# A nanobody against a gammaproteobacterial toxin

This site on a toxin from Gammaproteobacteria mixes hydrophobic side chains, acidic residues and accessible strand backbone. A binder has to cover the nonpolar surface while leaving nearby polar groups either paired or in water. All structures and binding effects here are computed, and none has been tested experimentally.

Target sequence: MYKLSNKAAEDFGGIYEYTFLNFGEQQADRYVEEMEASLNTLSGSPMIGRECSEIGPGIRRHDHHKHAFFYRIREQDIFILRILHQQMDPLLHLM

Starting nanobody: QVQLQESGGGLVQAGGSLRLSCAASGYTDNIYIMAWYRQAPGKEREFVAAIRLGGITRYADSVKGRFTISRDNAKNTVYLQMNSLKPEDTAVYYCAASSSISYRSIDYWGQGTQVTVSS

Predicted starting complex, target first:
């Protein structure tokens, strides 16, 4: 099970809107389905993301296409902190 | 876990308007999509409109330009403004919600509210 933080939900909304406006509804929906599949895989095997001690304790990163999920493992779920483009500096955007 | 309660249905003349409401209660923190579906007697339930967290909306072709979905995040309530109603809009309207970021599945359904459009 995954849960989005408020910031991650905003990140997702922006990614969907950008994809929708630039590439159309079908492409946006397909990318969302791929992102959810990646999130479900991550929920089942939370240790596959790499530790990002440079950002903070307990923070892990998992990449999917052009975006990275930054998350913490919690007792009942994974908690998605941010969904950032792979070229963004996570230290500038996670602070 | 999540309960959905529709209201605002009723009888209206063709060309008229009606506003449906759906209040979500319970553990709503991970509801990412809210939507309206409808089912006419003897027909399959069909998609009407949806709104994602972040405000992006989607409409069935049959209702575009006539129906508007909106959401009040503070109240966990979604609305369907239905204008220029036609007899073919007659159906039970269901509120729906998903904890998924995609439209892959609907996790929660309301009990439905009847909308009847007379000619």
């Amino acid at each position: 099970m995954y849960k989005l933080s408020n910031k991650a939900a905003e990140d997702f909304g922006g990614i969907y809107e950008y994809t929708f406006l630039n590439f159309g509804e079908q492409q946006a929906d397909r990318y969302v389905e791929e992102m959810e599949a990646s999130l479900n895989t991550l929920s089942g095997s939370p240790m596959i993301g790499r530790e990002c001690s440079e950002i903070g304790p307990g923070i892990r990163r998992h990449d999917h296409h052009k975006h990275a999920f930054f998350y913490r493992i919690r007792e009942q779920d994974i908690f998605i902190l941010r969904i950032l483009h792979q070229q963004m500096d996570p230290l500038l955007h996670l602070m | 876990q999540v309960q959905l309660q529709e209201s605002g249905g009723g009888l209206v003349q063709a060309g008229g308007s009606l506003r449906l409401s759906c209040a979500a209660s319970g553990y709503t923190d991970n509801i990412y999509i809210m939507a309206w579906y409808r089912q006419a007697p003897g027909k399959e339930r069909e998609f009407v409109a949806a709104i994602r967290l972040g405000g992006i909306t989607r409409y069935a072709d049959s209702v575009k330009g006539r129906f508007t979905i909106s959401r009040d995040n503070a109240k966990n309530t979604v609305y369907l403004q239905m204008n220029s109603l036609k007899p073919e809009d007659t159906a039970v309207y269901y509120c729906a919600a998903s904890s998924s970021i995609s439209y892959r599945s609907i996790d929660y359904w309301g009990q439905g509210t009847q909308v009847t459009v007379s000619s």

Numbering is sequential along each chain, not by an antibody scheme. Mutations are always in the binder, and each variant is built on and compared with the current lead, initially the starting nanobody.

## The CDR loops across the target's helices and strand

R52L/R58Y/I101W replaces two CDR2 arginines that touch target Y16 and form salt bridges, both to target D29 and R58 also to target E25. It also enlarges CDR3's I101, which rests against target F12, V32 and E36. The combination is predicted to be very unfavorable for binding. No reliable pose emerges. Lost charge pairing and crowding are both plausible causes.

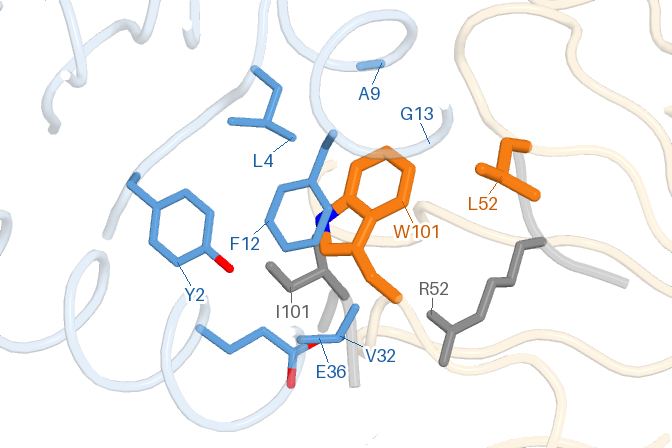
I101W and R52L near target L4, F12 and V32, with old side chains gray, new ones orange and target residues blue. In every panel, a dashed line is a polar contact in that particular model; the text follows the consensus of the predictions, so the two can differ.

R52M/L53M/I101Y changes two of the same positions, plus CDR2's L53, which contacts target A9. With these mutations, predicted affinity falls sharply. The binder's placement is uncertain. Methionine cannot keep the salt bridge, and tyrosine may fit poorly in place of isoleucine.

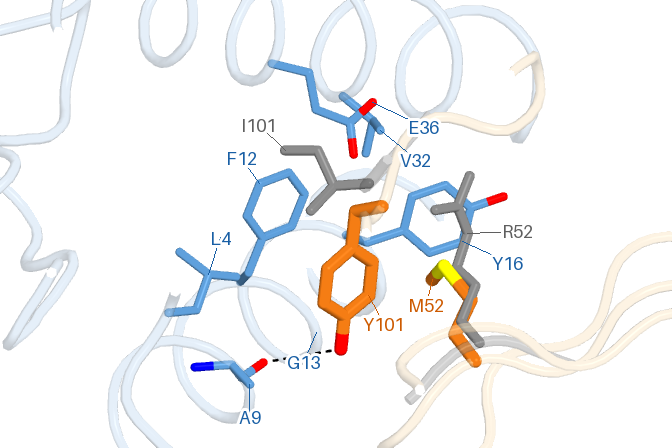
I101Y and R52M near target F12, Y16 and V32.

Consider Y32G/S100E/S102L. CDR1's Y32 lies against target L4 and hydrogen-bonds to its backbone, while both CDR3 serines hydrogen-bond to target E36. The set badly hurts modeled binding and leaves no dependable pose. Besides removing hydrogen-bonding groups, it may bring a repelling negative charge toward target E36.

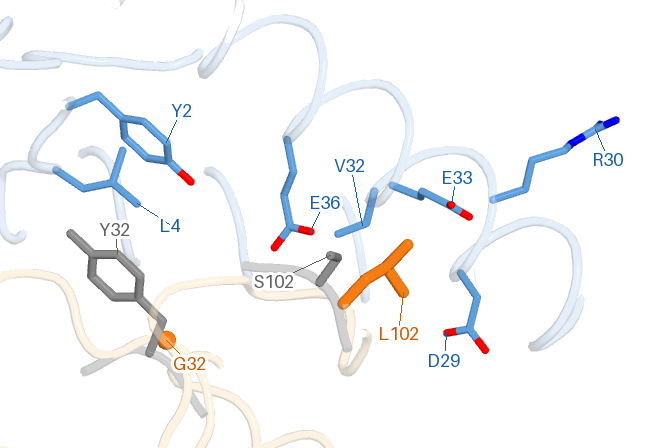
S102L and Y32G near target L4, E33 and E36.

N30E/I101Q/R104E alters I101 along with CDR1's N30 and CDR3's R104, which graze target K3 and E36 respectively. This variant is predicted to fall far short of the current lead. Its pose is unresolved, but a polar amide among hydrophobic residues and extra negative charge near an acidic helix are likely liabilities.

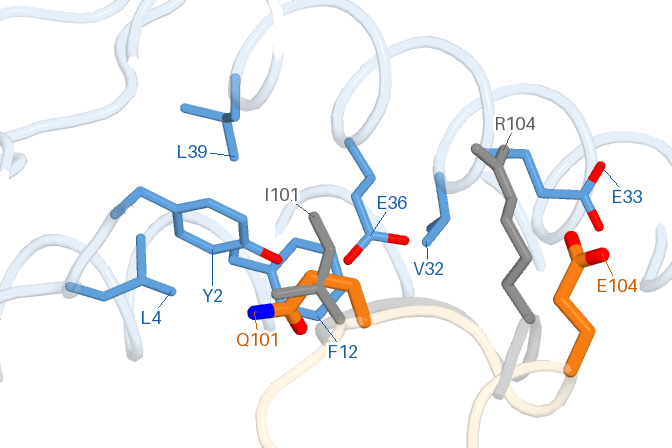
I101Q and R104E laid onto the earlier design's pose, near target F12, E33 and E36.

Y32A alone removes the ring and hydroxyl that meet target L4. The binder is expected to bind less tightly. It cannot be placed with confidence, which suggests that the starting design depends on this CDR1 attachment to the strand.

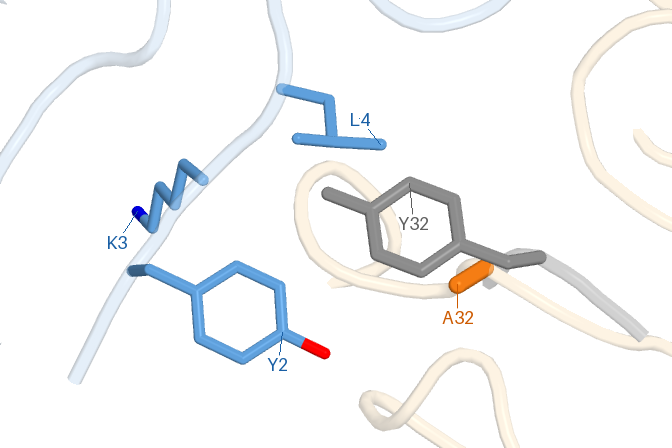
Y32A beside target Y2, K3 and L4.

As for Y32M/R52V/I101F, which replaces residues touching target L4, D29 and F12 respectively, predicted binding is much looser. There is no trustworthy pose to explain it, and any of the three mutations could be responsible.

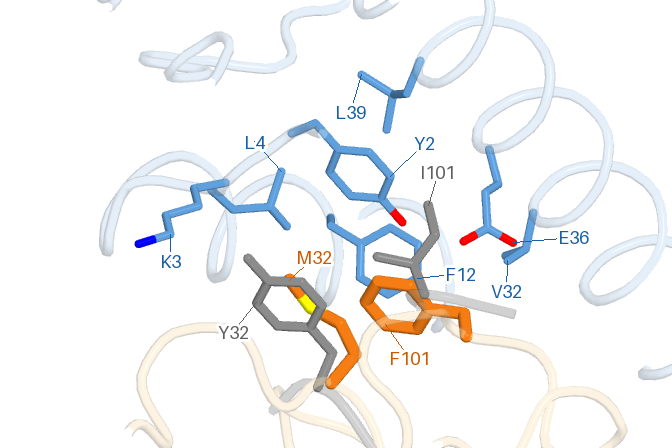
I101F and Y32M laid onto the earlier design's pose, near target L4, F12 and V32.

## CDR3 between target E36 and the N-terminus

S102M removes a hydroxyl that hydrogen-bonds to target E36. On its own, it is computed to be strongly unfavorable. No clear pose results, but a small polar side chain probably suits this acidic spot better than a long nonpolar one.

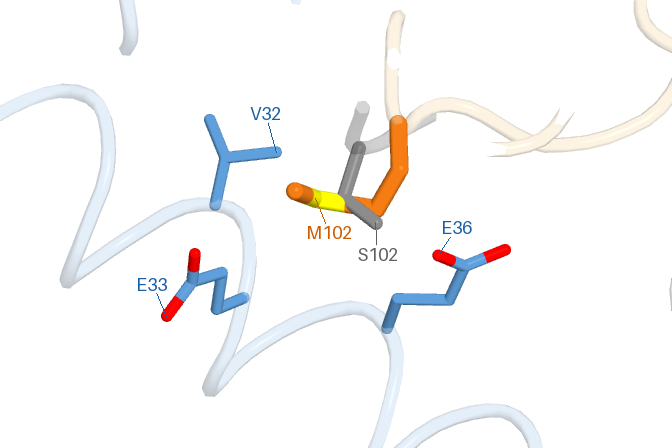
S102M beside target V32, E33 and E36.

S99Y enlarges a CDR3 serine that only brushes target Y2. Predicted affinity rises, and this variant becomes the current lead. The new ring lies against target M1 and K3, probably burying surface that serine cannot reach.

Other contacts shift too. Binder N30 takes over the hydrogen bond to the target L4 backbone from binder Y32, which now also meets target A9 and F12. Binder R52 loses contact with target Y16, and binder I56 with target E17.

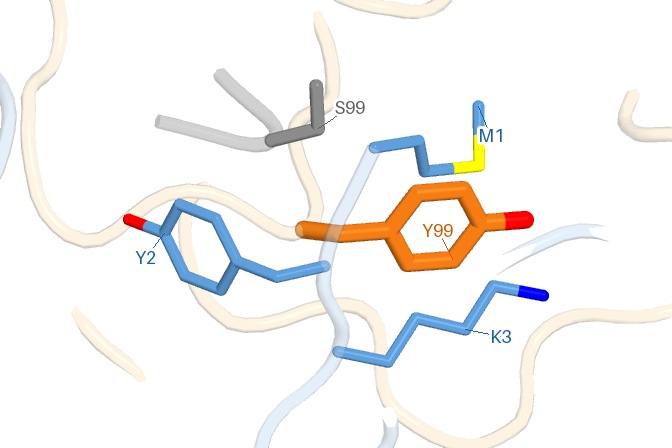
S99Y beside target M1, Y2 and K3.

## CDR1, CDR2 and the surface around target A9 and F12

Take Y27W/R52L/Y99F. CDR1's Y27 grazes target K3, binder R52 now sits against target F12, and binder Y99 covers target M1 and K3. The combination hurts predicted binding. Binder W27 has no stable partner, L52 meets target Y16, and F99 only skims target Y2. The hydrogen bond to target L4 reverts to binder Y32. The Y99 hydroxyl may help position its ring, though this variant does not isolate that effect.

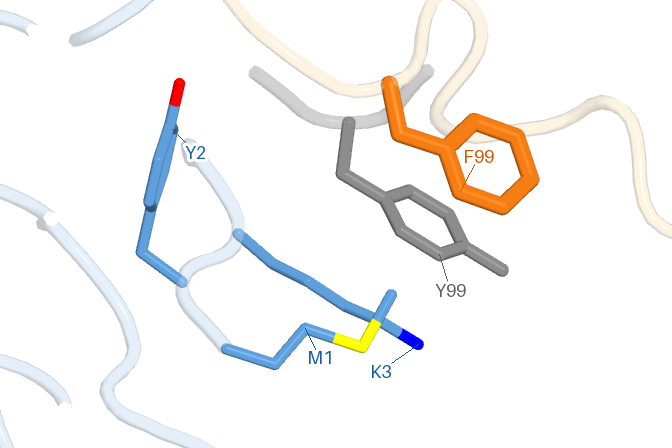
Y99F beside target M1, Y2 and K3.

L53Y replaces a leucine that has no persistent target contact at this stage. The variant is predicted to underperform the current lead. Tyrosine reaches target N6 and A9, but packing is lost between binder R58 and target D29, and between binder I101 and target L39. Accommodating the ring may unsettle the rest of this interface.

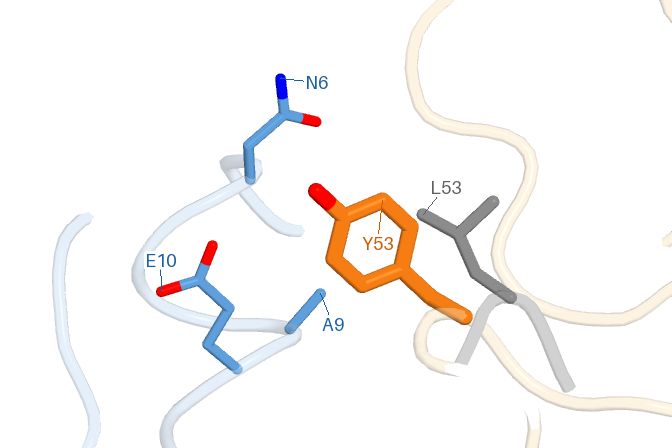
L53Y beside target N6, A9 and E10.

Y32N/R52W/Y103F changes the tyrosine covering target L4, A9 and F12, the arginine against target F12, and a CDR3 tyrosine with no lasting contact. The binder is expected to bind more tightly, and all three mutations carry forward. Binder N32 only lightly touches target L4 and A9, W52 lies against target F12, and F103 stays uninvolved. Binder L53 regains target A9. Tryptophan plausibly gives the target's phenylalanine a better partner while asparagine makes room, but their contributions cannot be separated.

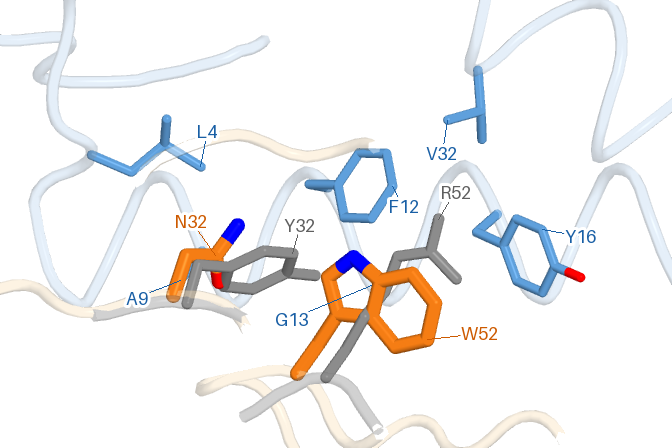
Y32N and R52W near target L4, A9 and F12.

In Y27F/L53V/R58N, the old tyrosine grazes target K3 and the leucine contacts target A9. The arginine hydrogen-bonds to target Y16 and pairs with target E25 and D29. Modeled binding is looser. All three new side chains make little or no contact, and binder N30 loses its bond to target L4. New salt bridges from the binder's own D29 to target K3 and R74 apparently do not compensate. Losing the arginine's charge pairing is a likely contributor.

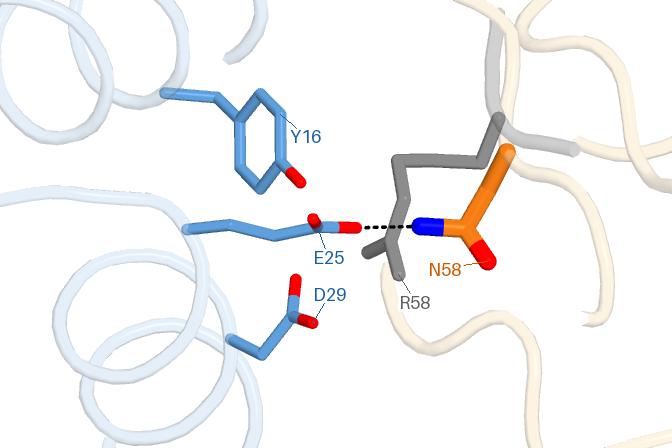
R58N beside target Y16, E25 and D29.

G54A adds a methyl group to a CDR2 glycine in faint contact with target A9. It is predicted to be favorable and joins the current lead. Alanine only brushes target A9, E10 and G13, and binder I101 loses contact with target L4, so the contacts explain little. Alanine may instead stiffen the loop.

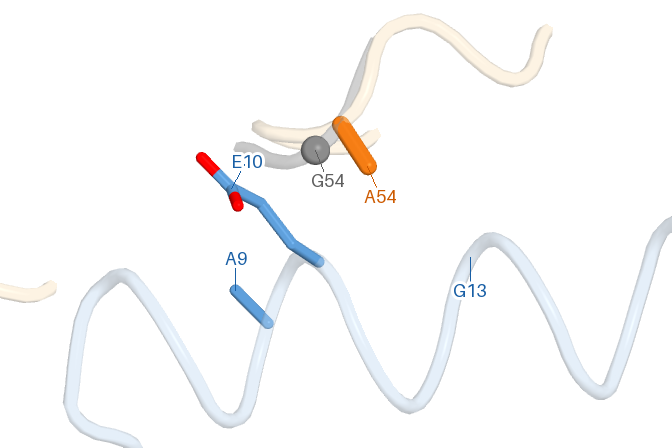
G54A beside target A9, E10 and G13.

## CDR3 and CDR2 along the strand and helical face

S100G removes a CDR3 side chain that now rests on target Y2. Computed affinity holds about steady, so the current lead stays. Glycine keeps only a faint contact there, while binder I101 recovers target L4, perhaps an even trade.

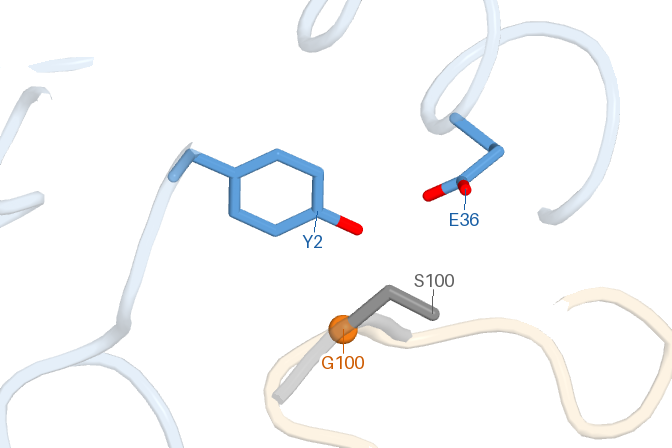
S100G beside target Y2 and E36.

Now consider L53Y/I56V/S100G. The leucine contacts target N6 and A9, the CDR2 isoleucine covers target F12, G13 and Y16, and the serine meets target Y2. Together the mutations help predicted binding, and all are kept. Binder Y53 hydrogen-bonds to target N6 and lies along target N6, A9 and E10. Binder V56 retains target G13 and Y16, and G100 skims target Y2. Elsewhere, binder N30 gains target F79 and binder I101 regains target L4.

Because L53Y alone is a predicted loss on an earlier lead, its effect probably depends on its neighbors. The smaller V56 or the intervening mutations may let the ring settle.

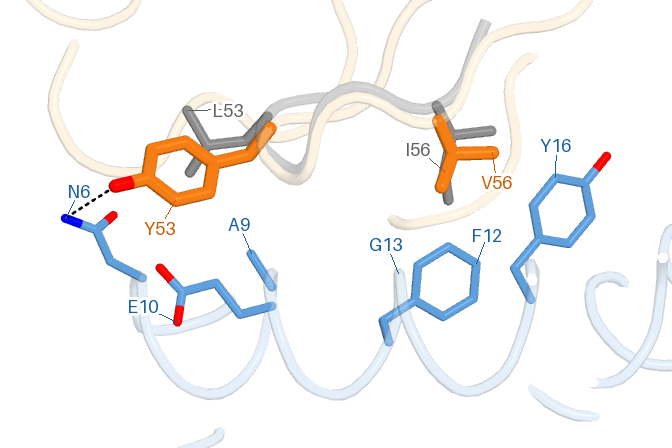
L53Y and I56V near target N6, A9, E10, G13 and Y16.

I101V shortens a side chain nestled among target L4, F12, V32, M35, E36 and L39. The variant is predicted to roughly match the current lead and is not adopted. Valine loses target V32 but keeps the rest, and binder V101 and S102 gain backbone hydrogen bonds to target E36. Binder D61 also approaches the like-charged target E25. These gains and losses may cancel.

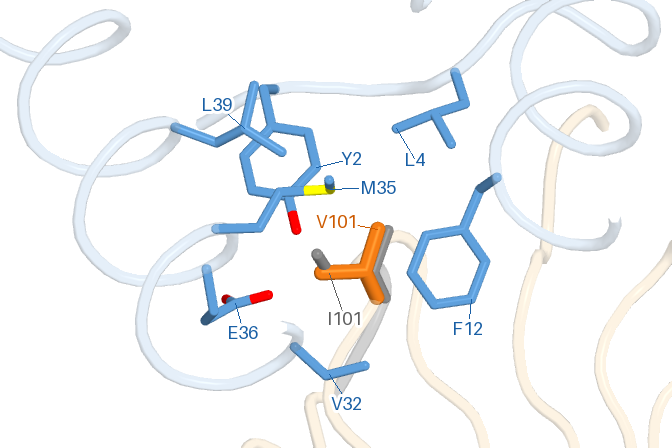
I101V among target L4, F12, V32, M35, E36 and L39.

## The whole interface

The best design carries Y32N/R52W/L53Y/G54A/I56V/S99Y/S100G/Y103F. Its interface is modeled with confidence, and it is predicted to bind far better than the starting nanobody.

Final sequence: QVQLQESGGGLVQAGGSLRLSCAASGYTDNINIMAWYRQAPGKEREFVAAIWYAGVTRYADSVKGRFTISRDNAKNTVYLQMNSLKPEDTAVYYCAASYGISFRSIDYWGQGTQVTVSS

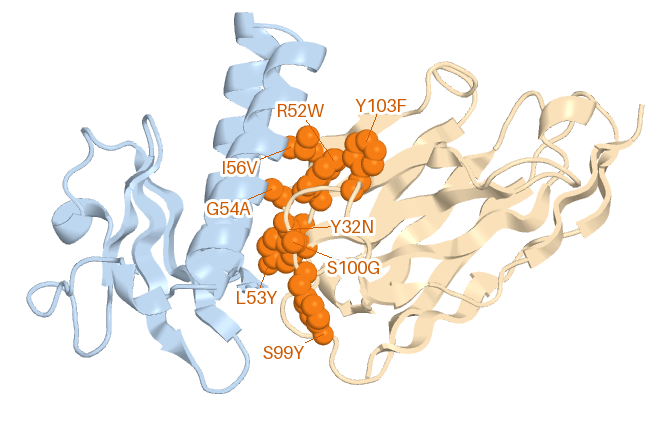
The final complex, with the target pale blue, the binder pale orange and side chains that differ from the start as orange spheres.

The predictions favor a branched aliphatic residue, isoleucine or valine, at binder position 101. It sits among target L4, F12, M35 and L39 and makes a backbone hydrogen bond to target Y2. Around it, they favor aromatics: binder Y99 on target K3 and, alongside their accompanying mutations, W52 on target F12 and Y53 on target N6. Compact binder A54 and V56 face the helix near target G13.

The favored polar contacts are binder N30 to the target L4 backbone, binder S102 beside target E33 and E36, and binder R58 to target E25 and D29. The binder's framework K64 also pairs with target E25.

The predictions argue against long nonpolar residues at binder position 102, and against trimming position 32 to alanine while it holds the strand. Aromatics or glutamine at 101, loss of R58, and added glutamates in CDR3 also look best avoided, although each appears only in combination with other mutations.